# Side chains at the interface of a minibinder and ribosomal protein uL13

The target, large ribosomal subunit protein uL13 from the Terrabacteria group: MKTYVAKPREITREWFVVDAAGKPIGRVATRVAAILRGKHKPIFTPNIDTGDHVIIVNAEKVVLTGNKAEEPIYRHSGYPGGLKTTTRGRILETQPAKLMERAVRGMLPHNKLGAQMIQKLKVYAGPDHPHAAQMPKPLEIEA

The starting binder, 67 residues long: DIRETINSIITLIENIRSLRRYLRRLERSGDDSRRTRREIRETREYIEDLTFTLEDLIEELIRLLNQ

Computed backbone of the complex, before any changes:
């Protein structure tokens, strides 16, 4: 008795667009990671990338819960006496796409399969993206 | 949902532990090259970012459990 296993050529991938504005970063990343992995599909198989493409827009407007935006972070500049202070809010202000991408990547396997999954993610700080030709479907993140 | 949030927390914890092991290997290597110093710095920053994300997810889980 044979178990059916989906072949790579049989996998159809959709495109989704997610608006991160006003949503907690962890909630956005959790849902996006699930879609990249293909967990929303009935053909989900843990060792095959069955996932879809995801576009995140407005990453600069994602919410940092609690007092985390104001918490000090100490980083070295590489010079003696070069300890620098910043905050999570400042990092979000200057590197929103990187912060969001790292959050999603941290919820994927750190192996070759996860590296394939993350390639299907595109993150944009502002509201616009260049993927209109893909006709991405809006995906709502629950409040 | 609760289940997906727990799964993400578990994955984050596993990945943070893996990154900490990698960081320790880099630090113990004795390699003081510019490339290795950059890799150490970037790995520390990545662990910090994931730790922050984990804290955010723990708050989300608490919120879901209190509904």
């Amino acid at each position: 008795m044979k178990t059916y296993v989906a072949k790579p050529r049989e996998i159809t991938r959709e495109w989704f667009v997610v608006d991160a504005a006003g949503k907690p970063i962890g909630r956005v990343a959790t849902r996006v990671a699930a879609i990249l992995r293909g967990k929303h599909k009935p053909i989900f198989t843990p060792n095959i990338d069955t996932g879809d493409h995801v576009i995140i827009v407005n990453a600069e407007k994602v919410v940092l819960t609690g007092n985390k935006a104001e918490e000090p972070i100490y980083r070295h500049s590489g010079y003696p006496g070069g300890l620098k202070t910043t905050t999570r809010g400042r990092i979000l202000e200057t590197q929103p796409a990187k912060l969001m991408e790292r959050a999603v990547r941290g919820m994927l396997p750190h192996n070759k399969l996860g590296a394939q999954m993350i390639q299907k993610l595109k993150v944009y700080a502002g509201p616009d993206h260049p993927h209109a030709a893909q006709m991405p479907k809006p995906l709502e993140i629950e409040a | 949902d609760i289940r997906e949030t727990i799964n993400s927390i578990i994955t984050l914890i596993e990945n943070i532990r893996s990154l900490r092991r990698y960081l320790r290997r880099l630090e113990r290597s004795g390699d003081d090259s510019r490339r290795t110093r950059r890799e150490i710095r970037e790995t520390r920053e990545y662990i910090e970012d994931l730790t922050f994300t984990l804290e955010d997810l723990i708050e989300e889980l608490i919120r879901l459990l209190n509904q």

The binder laid two helices across the site. Helix 1 faced the target's Thr30 and its stretch from Gly106 to His110. Helix 2 ran from the target's Arg75, Arg88 and Arg102, past Ala103, to Gly26, Arg27 and the loop around Thr65. All structures and binding outcomes here were predicted by computer, and none was measured. Each variant was built on the best design so far, the incumbent, and compared with it.

## The far end of helix 2

Asp56Glu with Glu60Asp gave a likely better binder, which became the incumbent. Asp56 had touched the target's Ile25 and hydrogen-bonded to Thr65 and the Gly26 backbone. The longer Glu56 packed against Leu64 and Thr65, keeping the Thr65 bond and reaching the backbone of Thr65 and Gly66. Asp60 preserved the salt bridge to the target's Arg27. A closer fit to the loop may have helped, but the swaps were not separated.

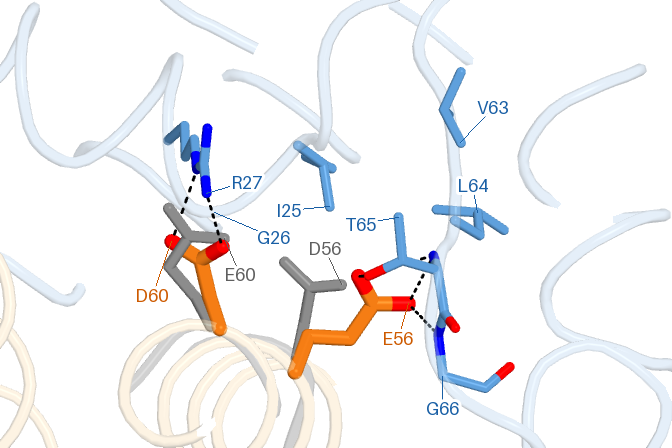
Asp56Glu and Glu60Asp near the target's Gly26, Arg27 and Thr65, with old side chains gray, new ones orange and target residues blue. Each close-up shows one of several predicted models, with close polar atoms joined by dashes; a bond that most other predictions lack is treated as absent in the text.

## Helix 1 and the edge of the site

For this binder, Ser8Ala was predicted to be neutral. Alanine gave up serine's contact with the target's Thr30, hydrogen bond included, but still rested on Met107. The hydroxyl therefore seemed dispensable.

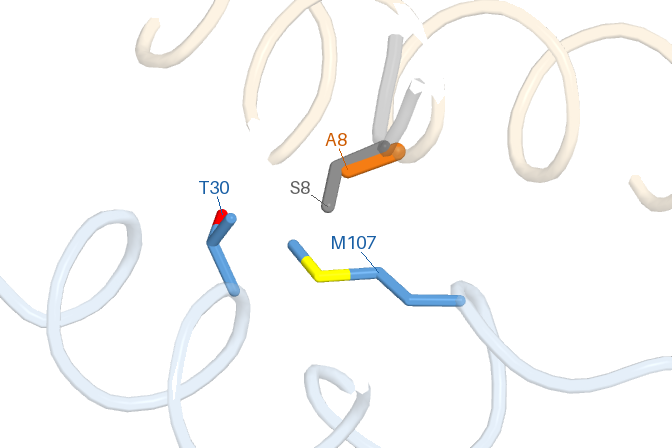
Ser8Ala beside the target's Thr30 and Met107.

Next came Asn15Gln, which was predicted to hurt binding severely. Asn15 had hydrogen-bonded to the target's His110 and the backbone of Gly106 and Leu108; the variant could not be placed reliably on the target. Glutamine carries the same amide one carbon farther out, so these bonds probably depended on exact reach.

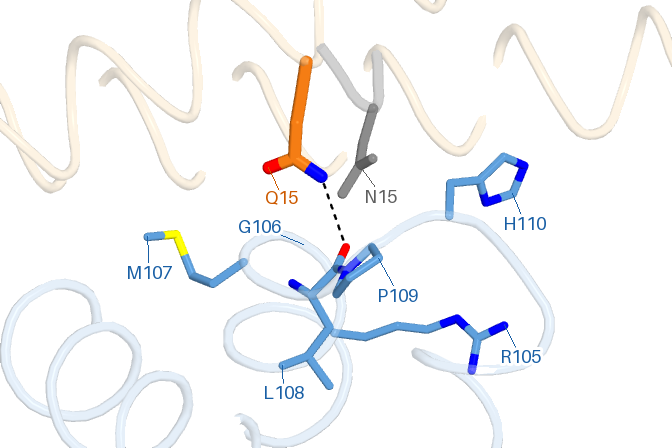
Asn15Gln beside the target's Gly106, Leu108 and His110.

The Glu55Arg variant likely bound on a par with the incumbent. Glu55 had formed a salt bridge with the target's Lys68, whereas arginine leaned on that lysine and paired with Glu71. With a partner available for either charge, this position appeared to have little preference.

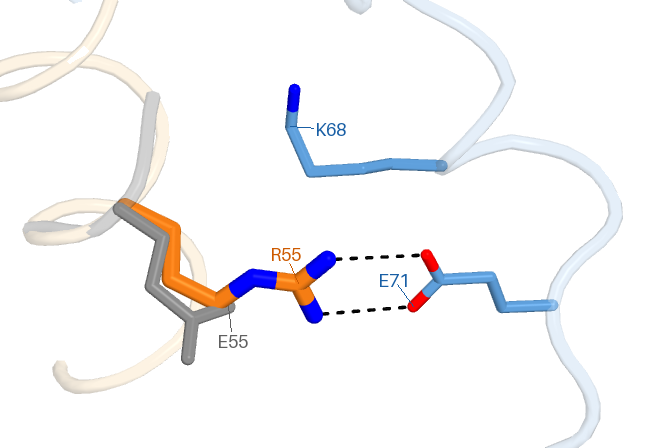
Glu55Arg with the target's Lys68 and Glu71.

## The arginine cluster and its surroundings

For Arg41Leu, Tyr46Asp and Asp49Thr together, the prediction was a large loss of affinity. Position 41 only grazed the target in either form. Tyr46 had lain against the target's Arg102, Arg105 and His110, while aspartate offered just a salt bridge to Arg102. Thr49 touched Leu99 and Arg102 but lacked Asp49's bridges to Arg75, Arg88 and Arg102. Losing both ring packing and charge pairing may have outweighed the new contacts.

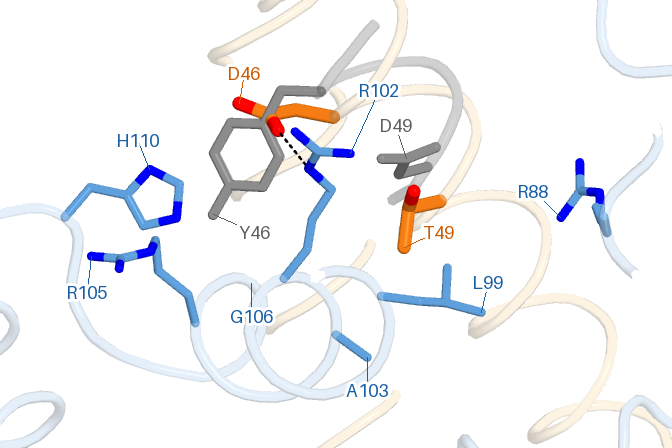
Tyr46Asp and Asp49Thr near the target's Leu99, Arg102 and His110.

Computed affinity after Ser8Leu, Tyr46Met and Leu57Asp was greatly reduced, and no dependable bound arrangement emerged. The swaps enlarged a small residue facing the target's Thr30, removed the ring beside Arg102, and put a charge where leucine had covered Gly26 and Met107. Burying an unpaired carboxylate is costly, but any of these swaps could have been responsible.

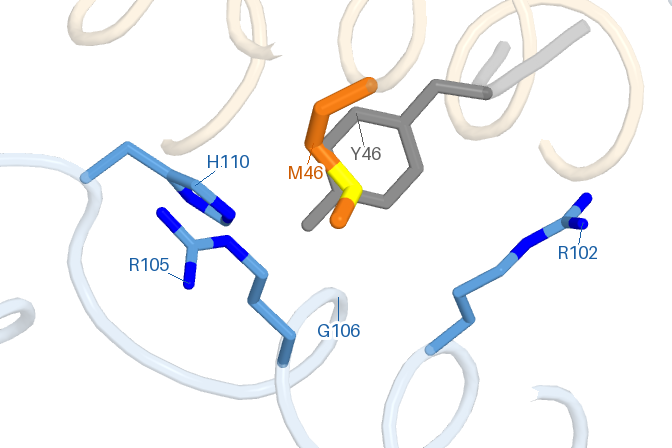
Tyr46Met beside the target's Arg102, Arg105 and His110.

Ser8Thr, Asp49Val and Glu56Val made a likely far poorer binder, again with an uncertain placement. Threonine added a branch beside the target's Thr30. Valine could reproduce neither Asp49's bridges to the target's arginines nor Glu56's hydrogen bonds to the Thr65 loop, and it also favors helices less than glutamate does. The individual costs remained unknown.

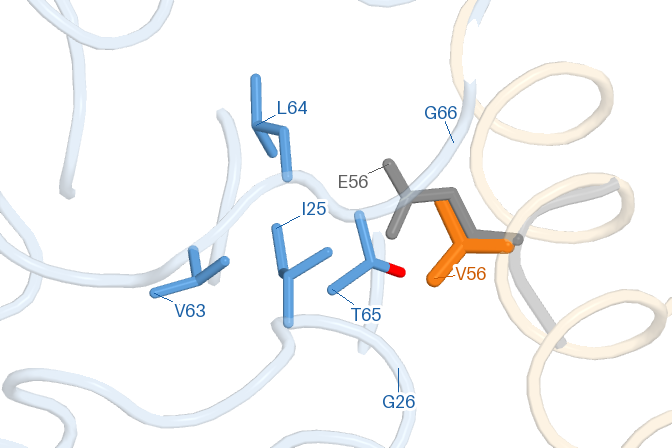
Glu56Val near the target's Gly26 and Thr65, with the variant laid onto the earlier design's pose.

The combination of Leu12Thr, Asp49Phe and Phe52Met was predicted to hinder binding greatly. Leu12 had sat against the target's Gly106 and Met107, which threonine scarcely reached. Met52 kept Phe52's contact with Arg88 but lost Leu64 and Lys68. Phe49 exchanged salt bridges for packing on Arg88, Leu99, Arg102 and Ala103. Thinner packing at binder positions 12 and 52 was a plausible cause, though no swap was isolated.

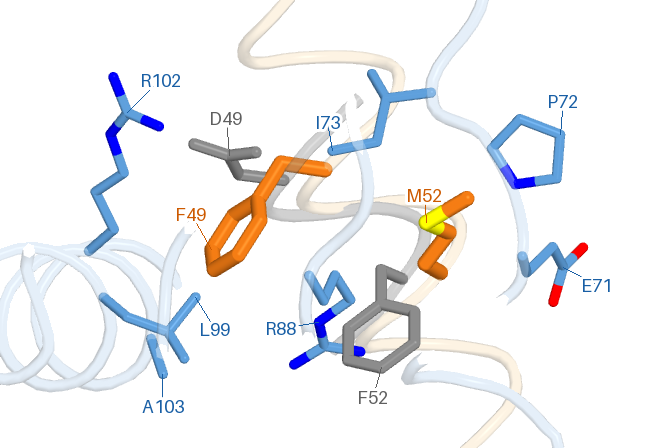
Asp49Phe and Phe52Met near the target's Arg88, Leu99, Arg102 and Ala103.

Then came Glu45Gly with Asp60Ser, a pair expected to weaken binding sharply. Glu45 had formed a salt bridge with the target's Arg75, and Asp60 with Arg27; their replacements hardly reached those residues. A new bridge from the binder's Glu42 to the target's Arg102 apparently did not compensate. Glycine may also have loosened the helix.

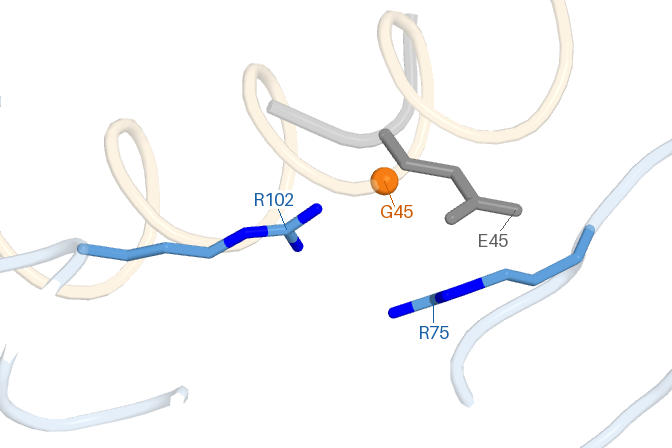
Glu45Gly beside the target's Arg75 and Arg102.

## The middle of helix 2

The Thr53Val variant was likely tighter than the incumbent and replaced it. Threonine had only brushed the target's Ala103 and Met107, whereas valine packed against Ala103. The side chains have nearly the same shape, so exchanging a hydroxyl for a methyl probably suited this nonpolar patch. The binder's Glu59 also gained a hydrogen bond to the target's Thr65 and a salt bridge to Lys68.

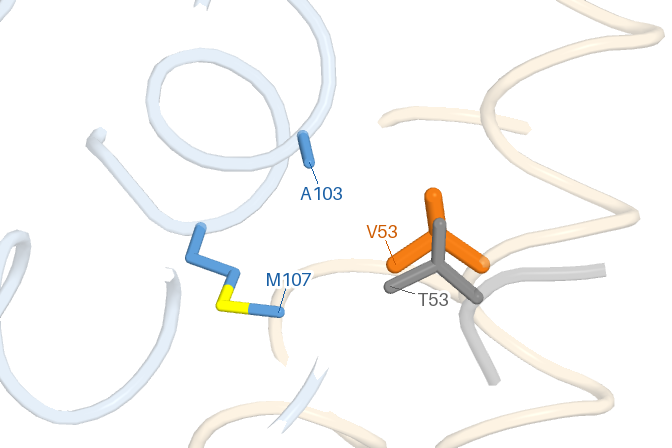
Thr53Val facing the target's Ala103 and Met107.

For Arg41Met, Asp49Phe and Leu57Val, the prediction was a gain of affinity, and all three were carried forward. Position 41 made no lasting contact before or after. Phe49 surrendered the bridges to the target's arginines and covered Leu99, Ala103 and Arg102, whose stem is nonpolar. Val57 stayed on Gly26 but left Met107. The binder's Tyr46 lost the target's His110 and gained hydrogen bonds to the backbone of Arg102 and Gly106, while Val53 lost its packing on Ala103.

Asp49Phe had now appeared in both a weaker and a stronger predicted binder. This time Leu12 and Phe52 were intact and Val53 was present, suggesting that the accompanying residues mattered; phenylalanine alone could not be given the credit.

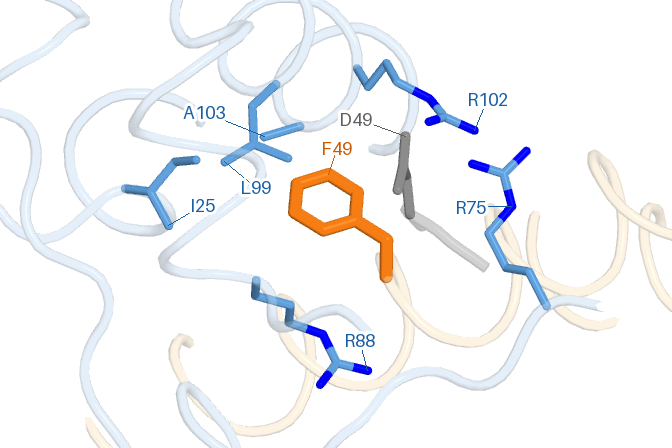
Asp49Phe among the target's Arg75, Arg88, Leu99, Arg102 and Ala103.

Modelled affinity after Tyr46Trp was essentially unchanged, and tyrosine stayed. Tryptophan kept the packing and backbone hydrogen bond at the target's Arg102, lost the bond to Gly106, and spread onto Arg105 and His110. Broader packing may have offset the missing bond.

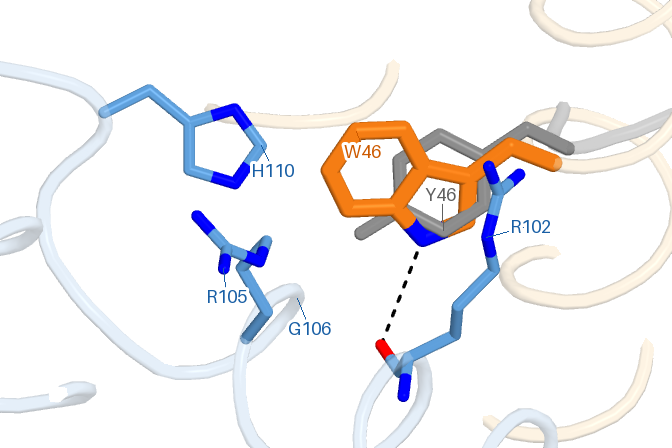
Tyr46Trp against the target's Arg102, Arg105, Gly106 and His110.

## Around Thr30 and the flanks of the site

Glu4Phe with Glu56Gln gave a likely poorer binder. Phe4 still touched the target's Ala34 but lost the salt bridge to Arg31. Gln56 held on to Thr65 but lacked the hydrogen bonds Glu56 had by then formed to the backbone of Ile25 and Gly26. A carboxylate accepts bonds from backbone NH groups more strongly than a neutral amide does, although either swap could have caused the decline.

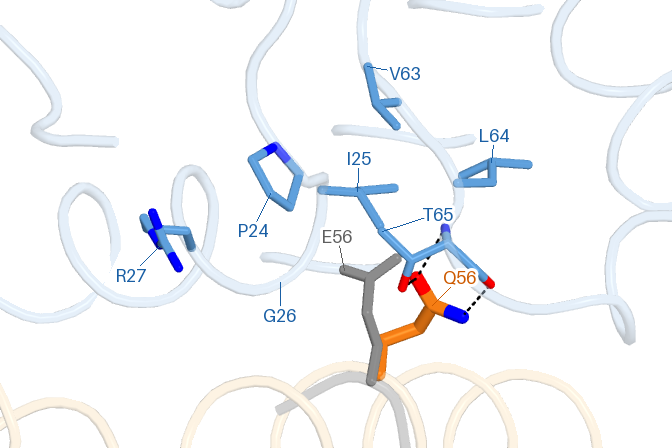
Glu56Gln between the target's Ile25, Gly26 and Thr65.

Thr5Leu, Ser8Thr and Leu50Met were together predicted to hinder binding badly. Leu5 packed on the target's Thr30, which Thr5 had only grazed; Thr8 kept serine's contacts; and Met50 added His110 to leucine's contact with Gly106. Although the binder's Thr11 lost the target's Leu108, the contacts did not explain so large a drop.

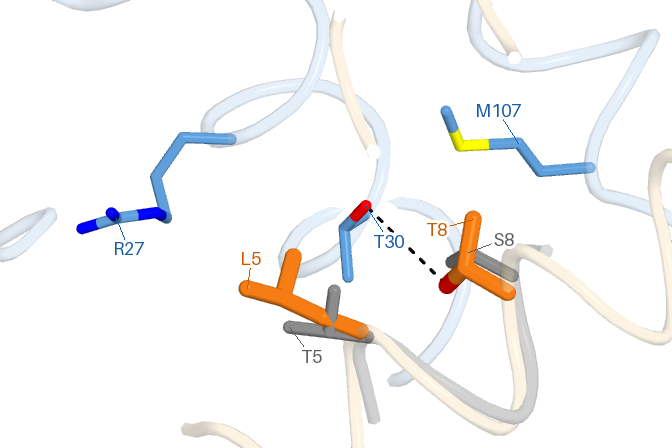
Thr5Leu and Ser8Thr near the target's Arg27, Thr30 and Met107.

Ser8Tyr with Glu48Leu was also expected to hurt binding greatly. Tyr8 lost the hydrogen bond to the target's Thr30 but extended to Ala33 and Ala34, bonding to the latter's backbone. Position 48, previously almost out of reach, gained a backbone hydrogen bond to Arg88. Meanwhile the binder's Glu4 lost the target's Arg31 and Ala34, and Thr11 lost Leu108, suggesting that the bulky ring had displaced helix 1.

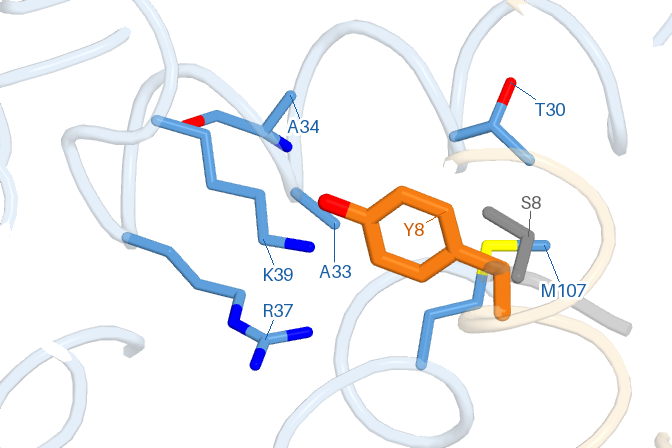
Ser8Tyr near the target's Thr30, Ala33, Ala34 and Met107.

The variant with Glu42Tyr, Phe49His and Glu55Met was likely on a par with the incumbent and was not kept. Position 42 had little contact in either form. His49 stayed against the target's Leu99 and Arg102, trading Ala103 for a hydrogen bond to the Leu99 backbone. Met55 gave up the bridge to Lys68, consistent with the earlier tolerance at that position.

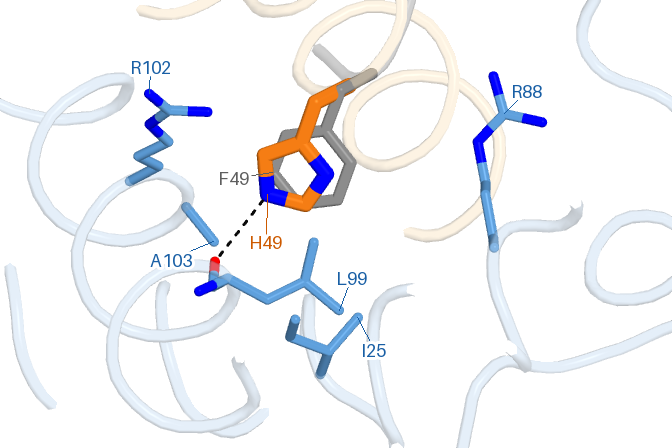
Phe49His beside the target's Leu99, Arg102 and Ala103.

## The whole interface

The best design carried Arg41Met, Asp49Phe, Thr53Val, Asp56Glu, Leu57Val and Glu60Asp. It was predicted to bind far better than the starting binder, with a confidently modelled interface.

Its sequence: DIRETINSIITLIENIRSLRRYLRRLERSGDDSRRTRREIMETREYIEFLTFVLEEVIEDLIRLLNQ

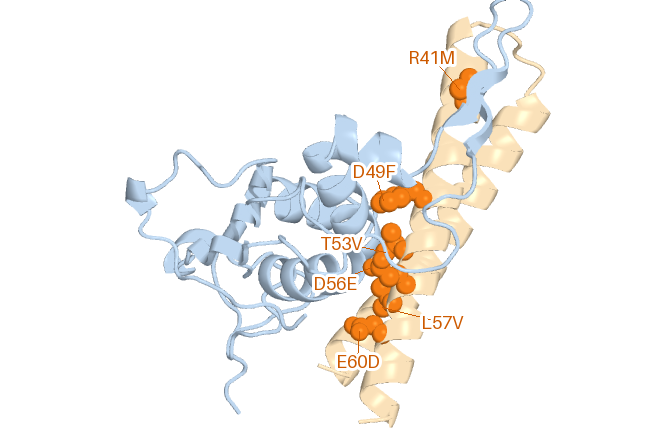
The final complex, with the target pale blue, the binder pale orange and side chains that differ from the start as orange spheres.

The predictions favored a nonpolar center held by well-placed polar groups. The clearest evidence came from single swaps: asparagine rather than glutamine at binder position 15, facing the target's backbone near His110, and valine rather than threonine at 53, near Ala103. Position 46 accepted tyrosine or tryptophan against the target's Arg102, and position 55 accepted either charge.

Combined swaps supported the rest less directly. They favored keeping the binder's Leu12 over the target's Gly106 and Met107, Phe52 against Leu64 and Lys68, a ring at 49 over Leu99, and a nonpolar residue at 57 over Gly26. Glutamate at 56 suited the target's backbone around Gly26 and Thr65, while acids at 4, 45 and 60 matched its Arg31, Arg75 and Arg27.

The predictions argued against lengthening Asn15, thinning the central packing or stripping away those acids. They also favored serine or alanine at binder position 8: every variant with something larger there was predicted to be far weaker, though each carried other swaps as well.